An antibody Fv against a molybdopterin synthase sulfur carrier subunit

The binder covered a largely hydrophobic patch of strands and loops, together with the C-terminal tail, on the molybdopterin synthase sulfur carrier subunit from candidate division NC10. All structures and effects on binding were computed, and none was tested experimentally.

Target: MGSLVRVRLFAPFDRLCGRRDVVAEFSGTPRLADVLLRLVEQHPALGGYILKRTGHGPVDFENYFLACVGETIVLPEDMIPDGTEVKLFVPHAGG

Starting binder: VH: QVQLVQSGAEVKKPGASVKVSCKASGYTFLEHVIHWVRQAPGQRPEWMGWIFPDIGASKYSQKFQDRVNLTRDTSASTVFMELINLRFEDTAIYYCIRSGEGMPWGQGTLVTVSS VL: EIVLTQSPLSLPVTLGQPASISCRSSQDLLDNLGNTTLNWFQQRPGQSPRRLIYKASNRDSGVPDRFSGSGSGTDFTLRISRVEAEDIGVYYCMQDRQFPLTFGQGTRLEIK

Here is the predicted structure of the unmutated complex.
């Protein structure tokens, strides 16, 4: 039984991947952390934003980027059901 | 050209609420986070929170978390900042700021809290 | 939260002469992407702030090249190579390394 998670990419992630959306497949129900790691596996250009400097796990989530389902901020430990759209964006001011 | 046009000055009594609007033009409204800061007379700017218009998600400074609410109307390209239970210390100019290139600010909205 | 400390708080200058403003951060402003997340703003009398410098040393579009930013880690400088009358105002450093976003106290640039 598989799960599909669509990830909507906002700036700068869309420019890094050259696309606005990516899809990740899982054999079960992933946590957000699993979605993010799979995303970097498929699109290594995202690693600098998503991975900690050691190459393991997400960076400080509240300080670099955020993920939302609907209007709700989701955390790395949250379960992401089949058919869910996750939105990634950077809330910081600079450009 | 990017413009953020804010609603006009307000005079309020302590305990009241104020809602300041910020209408955006000259760019794709949904693609940029909007921040709110305030600047009391002679003081440095103080960050209050952000809203991302496309998603509708927001986050607030711990100082303001219980009193500020950020909303948007995507059809009007407008964000709103509501501050409740106003105090004399809330007298300031309130600014919206678009994220990204140039980090443009609105013209500011003076809110005066006076008895 | 990250505290930014500016010096001097008041800076009288002669037209045509250089000016320098210092900003010190309580924490390193280097992010996980290798960017130094320090910004400089100018606030002319009666106006909204305008960003001059982002990522410590990059000028925004339309900012005169007499403005330059430098520094890394915790110590930063804004330099005006030749002060003009239109440069009068208050200058703020601001960090966007982490929330809450924070500003320095401001440096008031005045003509002698």
């Amino acid at each position: 039984m598989g799960s599909l998670v669509r990830v909507r990419l906002f700036a700068p992630f869309d420019r890094l991947c050259g696309r606005r959306d990516v899809v990740a497949e899982f054999s079960g129900t992933p946590r957000l952390a699993d979605v993010l790691l799979r995303l970097v596996e498929q699109h290594p250009a995202l690693g600098g934003y998503i991975l900690k400097r050691t190459g393991h796990g997400p960076v400080d989530f509240e300080n670099y980027f955020l993920a939302c389902v609907g209007e709700t901020i989701v955390l790395p430990e949250d379960m992401i059901p089949d058919g869910t759209e996750v939105k990634l964006f950077v809330p910081h001011a600079g450009g | 050209q990017v413009q953020l046009v804010q609603s006009g000055a307000e005079v309020k009594k302590p305990g009241a609420s104020v809602k300041v609007s910020c209408k955006a033009s000259g760019y794709t409204f949904l693609e940029h986070v909007i921040h709110w800061v305030r600047q009391a007379p002679g003081q440095r700017p103080e960050w209050m929170g952000w809203i991302f218009p496309d998603i509708g998600a927001s986050k607030y400074s711990q100082k303001f978390q219980d009193r500020v609410n950020l909303t948007r109307d995507t059809s009007a390209s407008t964000v709103f900042m509501e501050l409740i239970n106003l105090r004399f210390e809330d007298t300031a100019i309130y600014y919206c700021i678009r994220s990204g290139e140039g980090m443009p600010w609105g013209q500011g909205t003076l809110v005066t809290v006076s008895s | 939260e990250i505290v930014l400390t500016q010096s001097p708080l008041s800076l009288p200058v002669t037209l045509g002469q250089p000016a320098s403003i210092s900003c010190r951060s309580s924490q390193d402003l280097l992010d996980n992407l290798g960017n130094t997340t320090l910004n400089w703003f100018q606030q002319r009398p009666g106006q909204s702030p305008r960003r001059l410098i982002y990522k410590a040393s990059n000028r925004d579009s339309g900012v005169p090249d007499r403005f330059s930013g430098s520094g890394s880690g915790t110590d930063f400088t804004l330099r005006i190579s030749r002060v003009e009358a239109e440069d009068i105002g208050v200058y703020y450093c601001m960090q966007d390394r982490q929330f809450p976003l924070t500003f320095g106290q401001g440096t008031r640039l005045e003509i002698k």

HC and LC mark the binder's heavy and light chains, each numbered sequentially; unmarked residues belong to the target. Each mutant was built on and compared with the incumbent, the best design so far.

The first mutant was HC F52R/I55S. HC Phe52 lay against Phe10 and Phe89, and HC Ile55 touched both, plus Cys68 and Lys87. The mutant was predicted to bind far more weakly. It could not be placed reliably, perhaps because polar side chains suited this hydrophobic patch poorly.

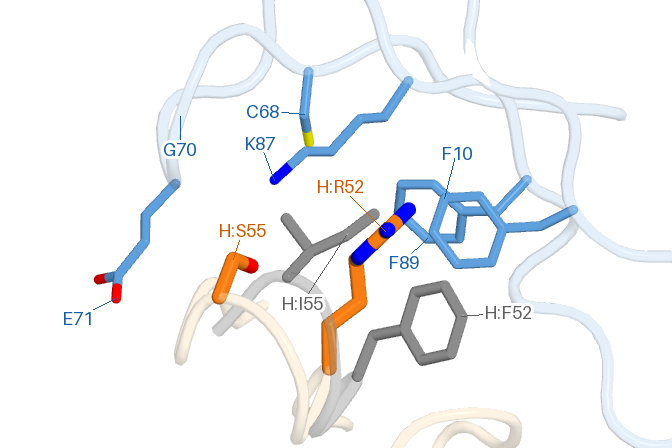
HC F52R/I55S laid onto the earlier pose near Phe10, Cys68 and Phe89, with old side chains gray, new ones orange and target residues blue. These views use one predicted model apiece and draw its polar contacts as dashes; the description keeps to bonds found in a majority of the models.

In LC L33I/F99L, the original leucine touched Gly48 and Tyr49, and the phenylalanine Pro91 and His92. The predicted effect on affinity was detrimental. LC Ile33 kept only Tyr49 and LC Leu99 only His92, so lost packing at either site could have been responsible.

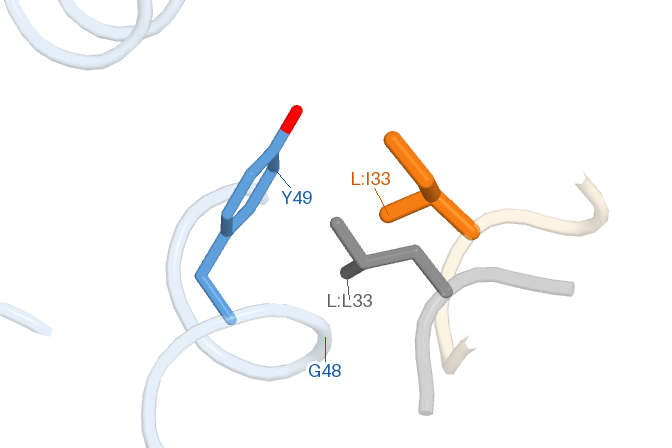
LC L33I beside Gly48 and Tyr49.

LC D96G/F99I replaced that same phenylalanine and an aspartate that hydrogen-bonded with His92 and Gly94. This was modeled as an affinity-reducing change. The glycine merely grazed the tail and the isoleucine missed Pro91; either may have loosened the hold there.

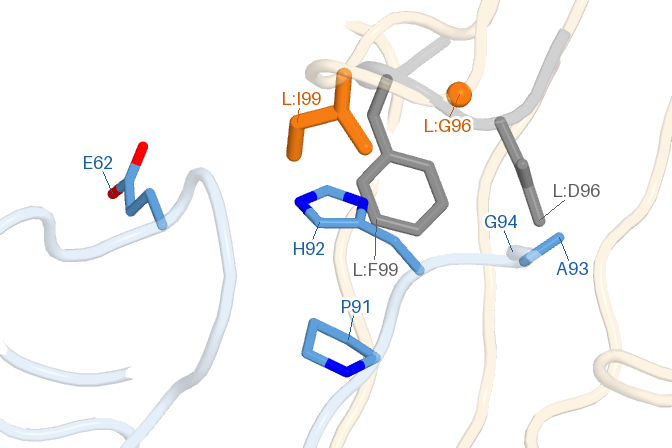
LC D96G/F99I near Pro91, His92, Ala93 and Gly94.

HC G100D with LC L33F altered a glycine whose backbone hydrogen-bonded to that of Ala93, and the leucine on Gly48 and Tyr49. Predicted affinity stayed near baseline. The backbone bond survived and LC Phe33 still touched Tyr49, while gains and losses elsewhere may have canceled.

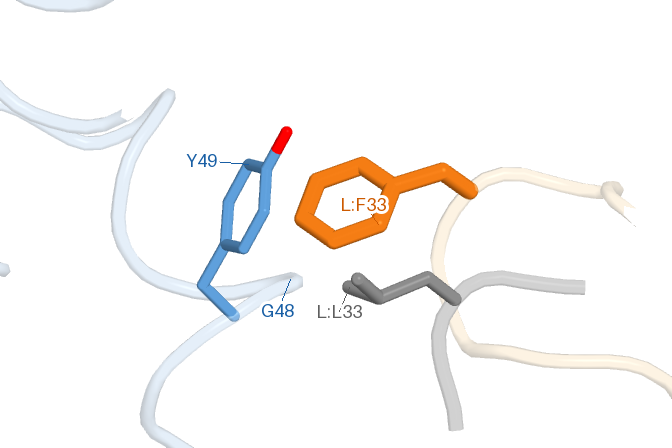
LC L33F beside Gly48 and Tyr49.

HC F52G with LC N32L removed the ring on Phe10 and Phe89, and an asparagine that only brushed the region around Tyr49 and Tyr64. The prediction was a large regression. LC Leu32 reached Glu62, but HC Gly52 made no lasting contact, plausibly leaving a hydrophobic gap.

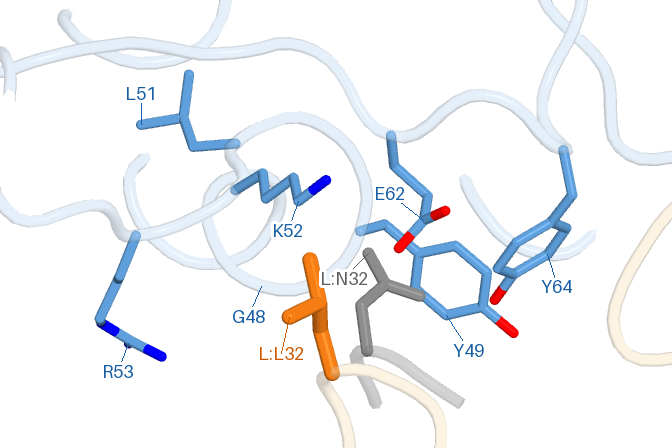
LC N32L near Tyr49, Glu62 and Tyr64.

HC I55V shortened the side chain touching Phe10, Cys68, Lys87 and Phe89. The complex was expected to form more readily. Valine met Cys68, Gly70 and Lys87, while HC Asp54 gained a salt bridge to Lys87 and HC Val33 reached Phe89. The smaller residue may have let its neighbors settle, despite a lost bridge between HC Arg72 and Glu71. This mutant became the incumbent.

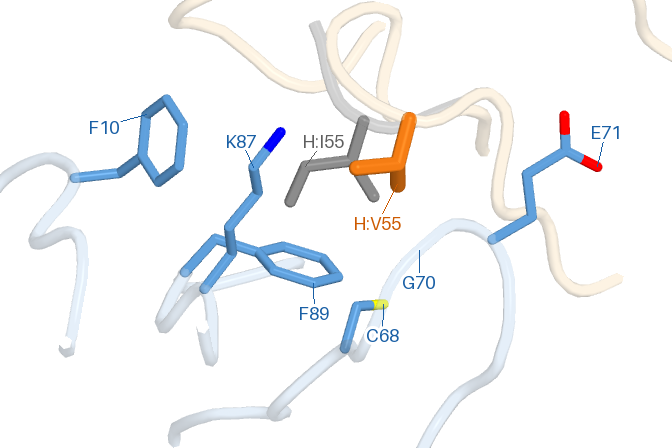
HC I55V among Phe10, Cys68, Gly70, Lys87 and Phe89.

Next came HC E31L/A57I. The glutamate formed a salt bridge with Arg8 and touched Phe10, while the alanine hardly reached Cys68 and Glu71. The mutant was predicted to bind more tightly. HC Leu31 contacted Phe10 and Asp14 and made a backbone hydrogen bond with Ala11; HC Ile57 covered Cys68, Glu71 and Ile73. Added nonpolar packing probably outweighed the lost bridge, and both substitutions were kept.

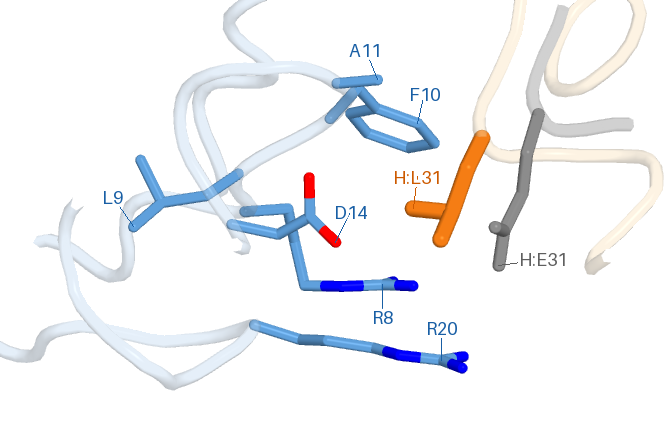
HC E31L near Arg8, Phe10, Ala11 and Asp14.

HC I57Y put a ring in place of the isoleucine on Cys68, Glu71 and Ile73. Little effect on affinity was expected. Tyrosine retained only Ile73, but HC Val55 picked up Cys68, possibly compensating. The incumbent stayed.

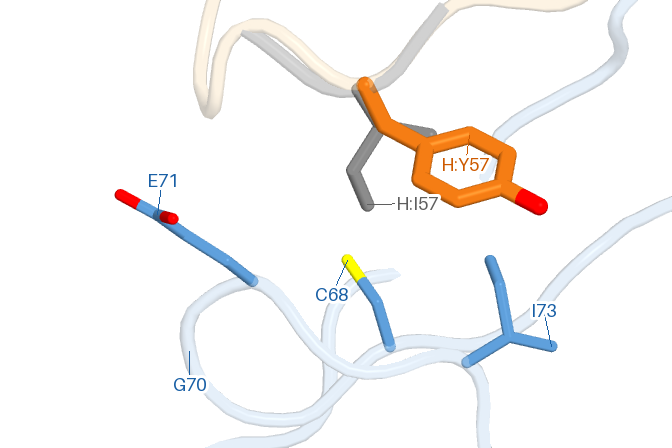
HC I57Y near Cys68, Glu71 and Ile73.

HC T28D with LC T36S changed a threonine hydrogen-bonded to Arg20 and another with no stable target contact. This was modeled as an affinity-enhancing change. HC Asp28 formed a salt bridge with Arg20, LC Ser36 stayed off the target, and LC Arg51 gained a hydrogen bond to Gly94. The charge pairing was the likelier cause, though it was not tested alone. Both substitutions were carried forward.

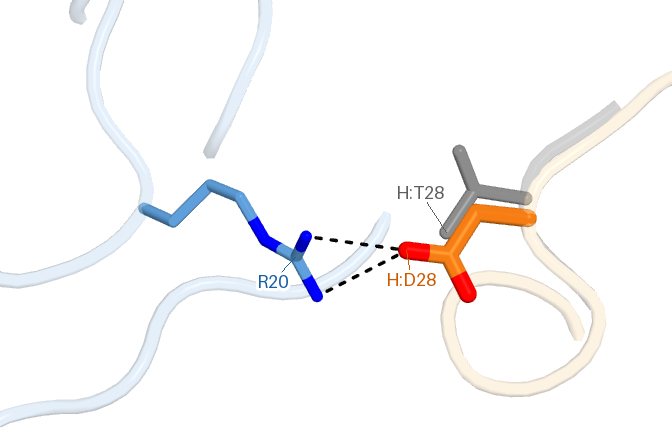
HC T28D beside Arg20.

HC G100Y returned to the glycine bonded to the Ala93 backbone. It left predicted affinity about at baseline and was not adopted. Tyrosine preserved the bond and added contacts with Ala11, Pro12, Val90, Gly94 and Gly95. The contacts did not explain why this brought no gain.

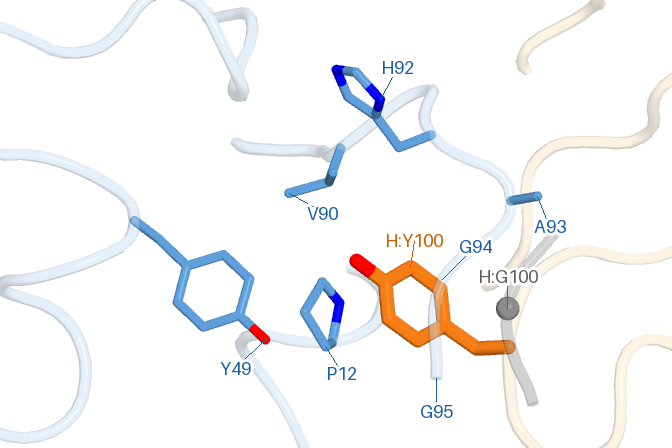
HC G100Y near Pro12, Val90, Ala93 and Gly95.

HC S99L enlarged a serine that skimmed Val90, His92 and Ala93. The prediction was essentially no change from the incumbent, which was retained. Leucine rested against Pro91, His92 and Ala93, but HC Gly100 and LC Asp96 lost their hydrogen bonds to Ala93, suggesting an even trade.

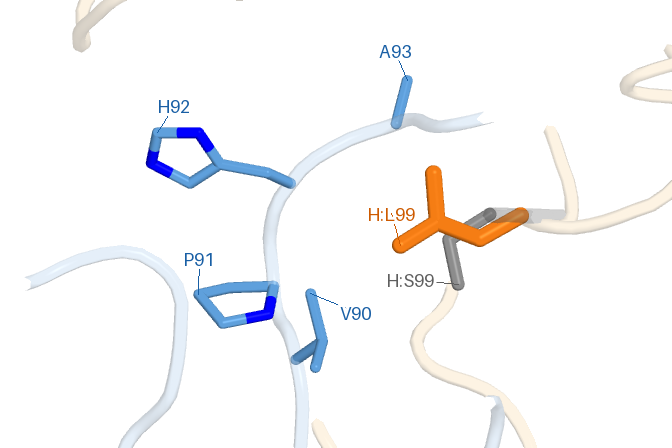
HC S99L beside Val90, Pro91, His92 and Ala93.

HC L30D/F52Y changed a leucine in faint contact with Phe10 and the ring on Phe10 and Phe89. The complex was expected to form far less readily. No trustworthy binding arrangement emerged. A new charge or hydroxyl beside hydrophobic surface could have been costly, but their effects could not be separated.

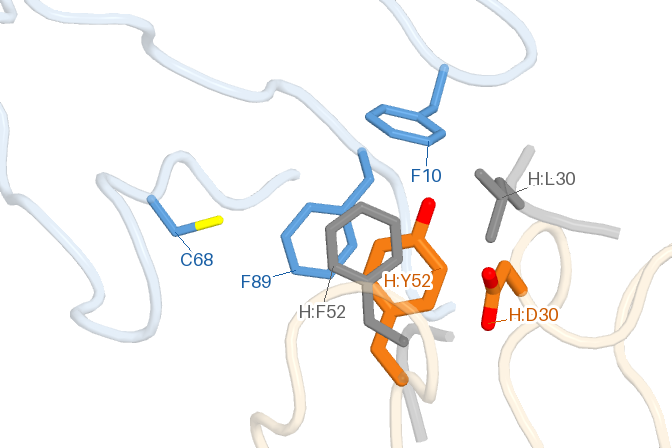
HC L30D/F52Y near Phe10, Cys68 and Phe89.

HC L31E/I57P replaced the leucine on Phe10, Ala11, Asp14 and Arg20, and the isoleucine on Cys68, Glu71 and Ile73. The mutant was predicted to bind much more weakly. Glutamate bridged Arg8 and Arg20 but lost the Ala11 backbone bond, and HC Asp28 lost its bridge to Arg20. Proline kept the isoleucine's contacts and added Phe89. The two acids may have competed, or proline may have strained its loop.

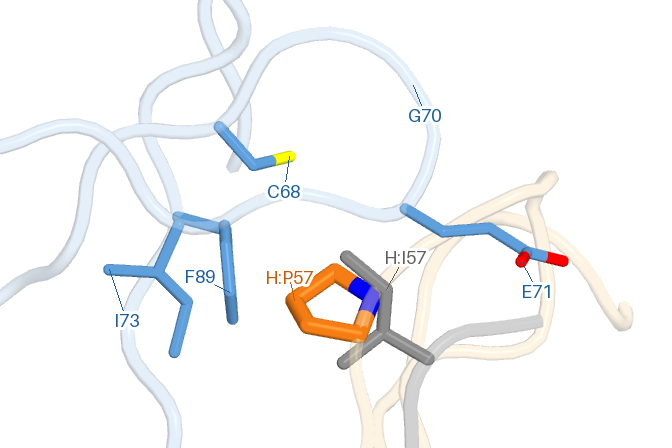
HC I57P near Cys68, Glu71, Ile73 and Phe89.

HC D54E/I57V lengthened the aspartate that touched Phe10 and bridged Lys87, and trimmed the isoleucine on Cys68, Glu71 and Ile73. The predicted effect on affinity was detrimental. Glutamate added a bridge to Arg8, while valine kept only Ile73. Tyrosine had lost the same contacts harmlessly, so valine's smaller bulk or glutamate's flexibility may have mattered instead.

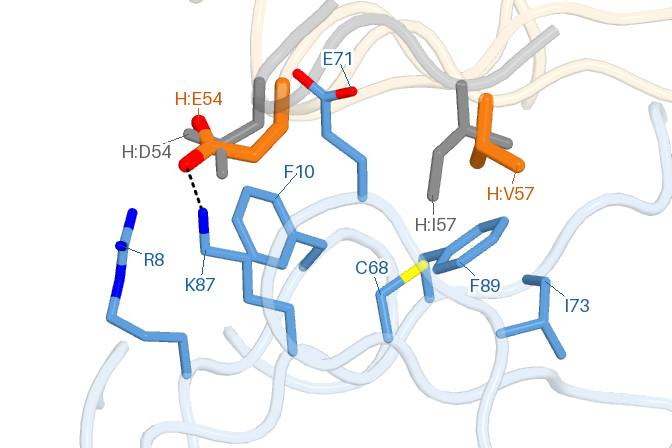
HC D54E/I57V near Arg8, Cys68, Ile73 and Lys87.

HC W50F shrank the ring system spanning Leu66, Phe89 and Pro91. This was modeled as a strongly affinity-reducing change. Phenylalanine kept Phe89 and Pro91 but fell short of Leu66. As a lone substitution, it suggested that the patch needed tryptophan's full breadth.

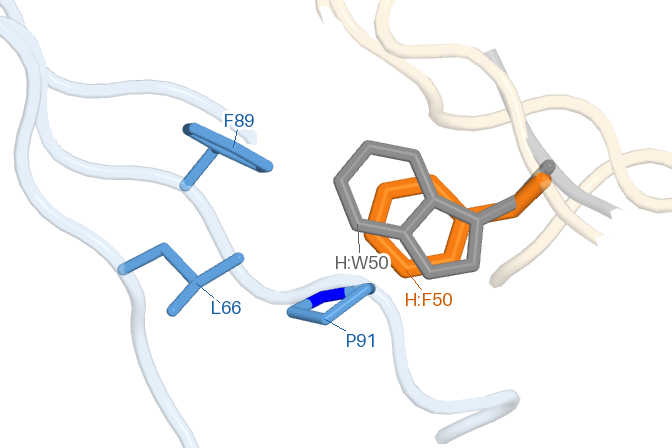
HC W50F against Leu66, Phe89 and Pro91.

HC F52V with LC L33F changed the ring on Phe10 and Phe89 and the leucine on Tyr49. It lowered predicted affinity. LC Phe33 touched Gly48 and Tyr49, while HC Val52 lost Phe10 and packing around Phe89 rearranged. Since LC L33F had appeared in a neutral mutant, the valine was the likelier cause.

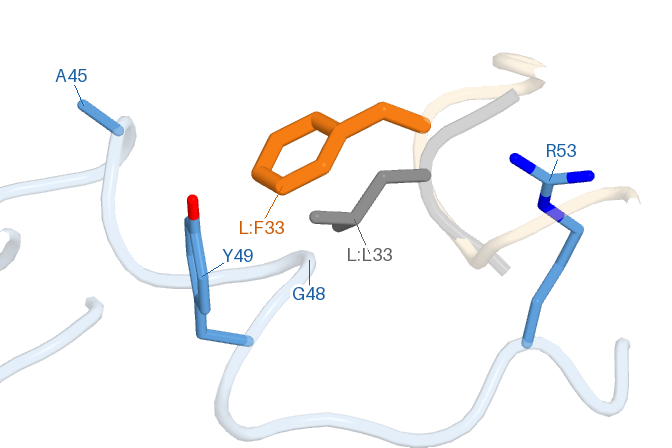
LC L33F near Gly48, Tyr49 and Arg53, with the old binder laid onto the new pose.

LC F99N put an amide in place of the ring on Pro91 and His92. The prediction was a regression from the incumbent. Asparagine held no persistent contact, and hydrogen bonds to Ala93 and Gly94 disappeared, suggesting that the ring helped position the tail.

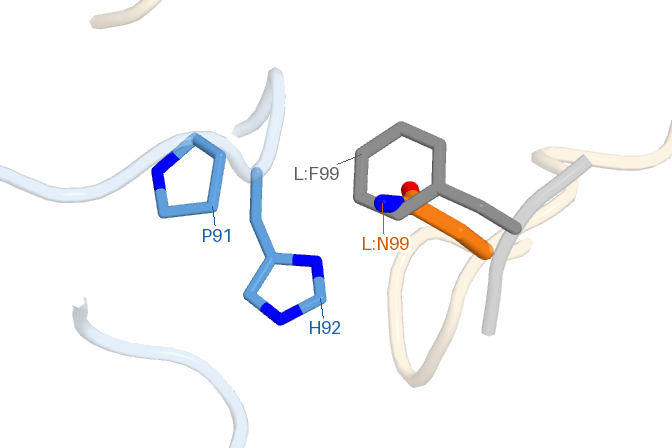
LC F99N beside Pro91 and His92.

The best design carried HC T28D/E31L/I55V/A57I and LC T36S. It was predicted to bind far better than the start, with a confidently modeled interface.

Final binder: VH: QVQLVQSGAEVKKPGASVKVSCKASGYDFLLHVIHWVRQAPGQRPEWMGWIFPDVGISKYSQKFQDRVNLTRDTSASTVFMELINLRFEDTAIYYCIRSGEGMPWGQGTLVTVSS VL: EIVLTQSPLSLPVTLGQPASISCRSSQDLLDNLGNSTLNWFQQRPGQSPRRLIYKASNRDSGVPDRFSGSGSGTDFTLRISRVEAEDIGVYYCMQDRQFPLTFGQGTRLEIK

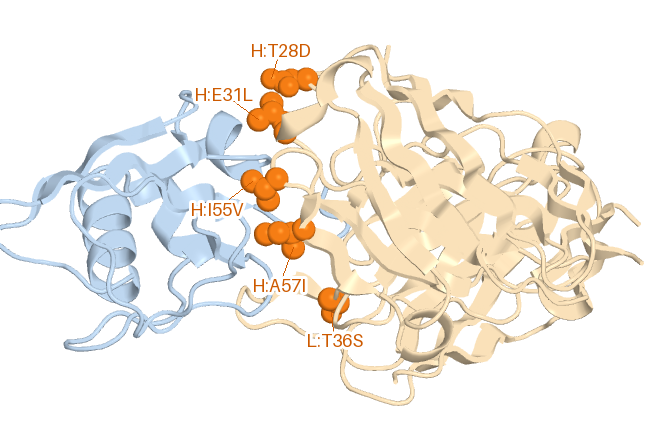
The final complex, with the target pale blue, the binder pale orange and side chains that differ from the start as orange spheres.

The predictions favored aromatic cover for the target's hydrophobic surface: HC Trp50 across Leu66, Phe89 and Pro91, HC Phe52 on Phe10 and Phe89, and LC Phe99 on Pro91 and His92. The evidence was most direct for HC Trp50 and LC Phe99, since HC Phe52 was never changed alone. Around that core, they favored a compact valine at HC 55, leucine at HC 31 and isoleucine or tyrosine at HC 57, with aspartates at HC 28 and HC 54 facing Arg20 and Lys87. The tail was held largely by hydrogen bonds to its backbone, and extra bulk at HC 99 or HC 100 brought no predicted gain. The changes to avoid were shrinking the core rings, making them polar, and giving up packing for additional salt bridges.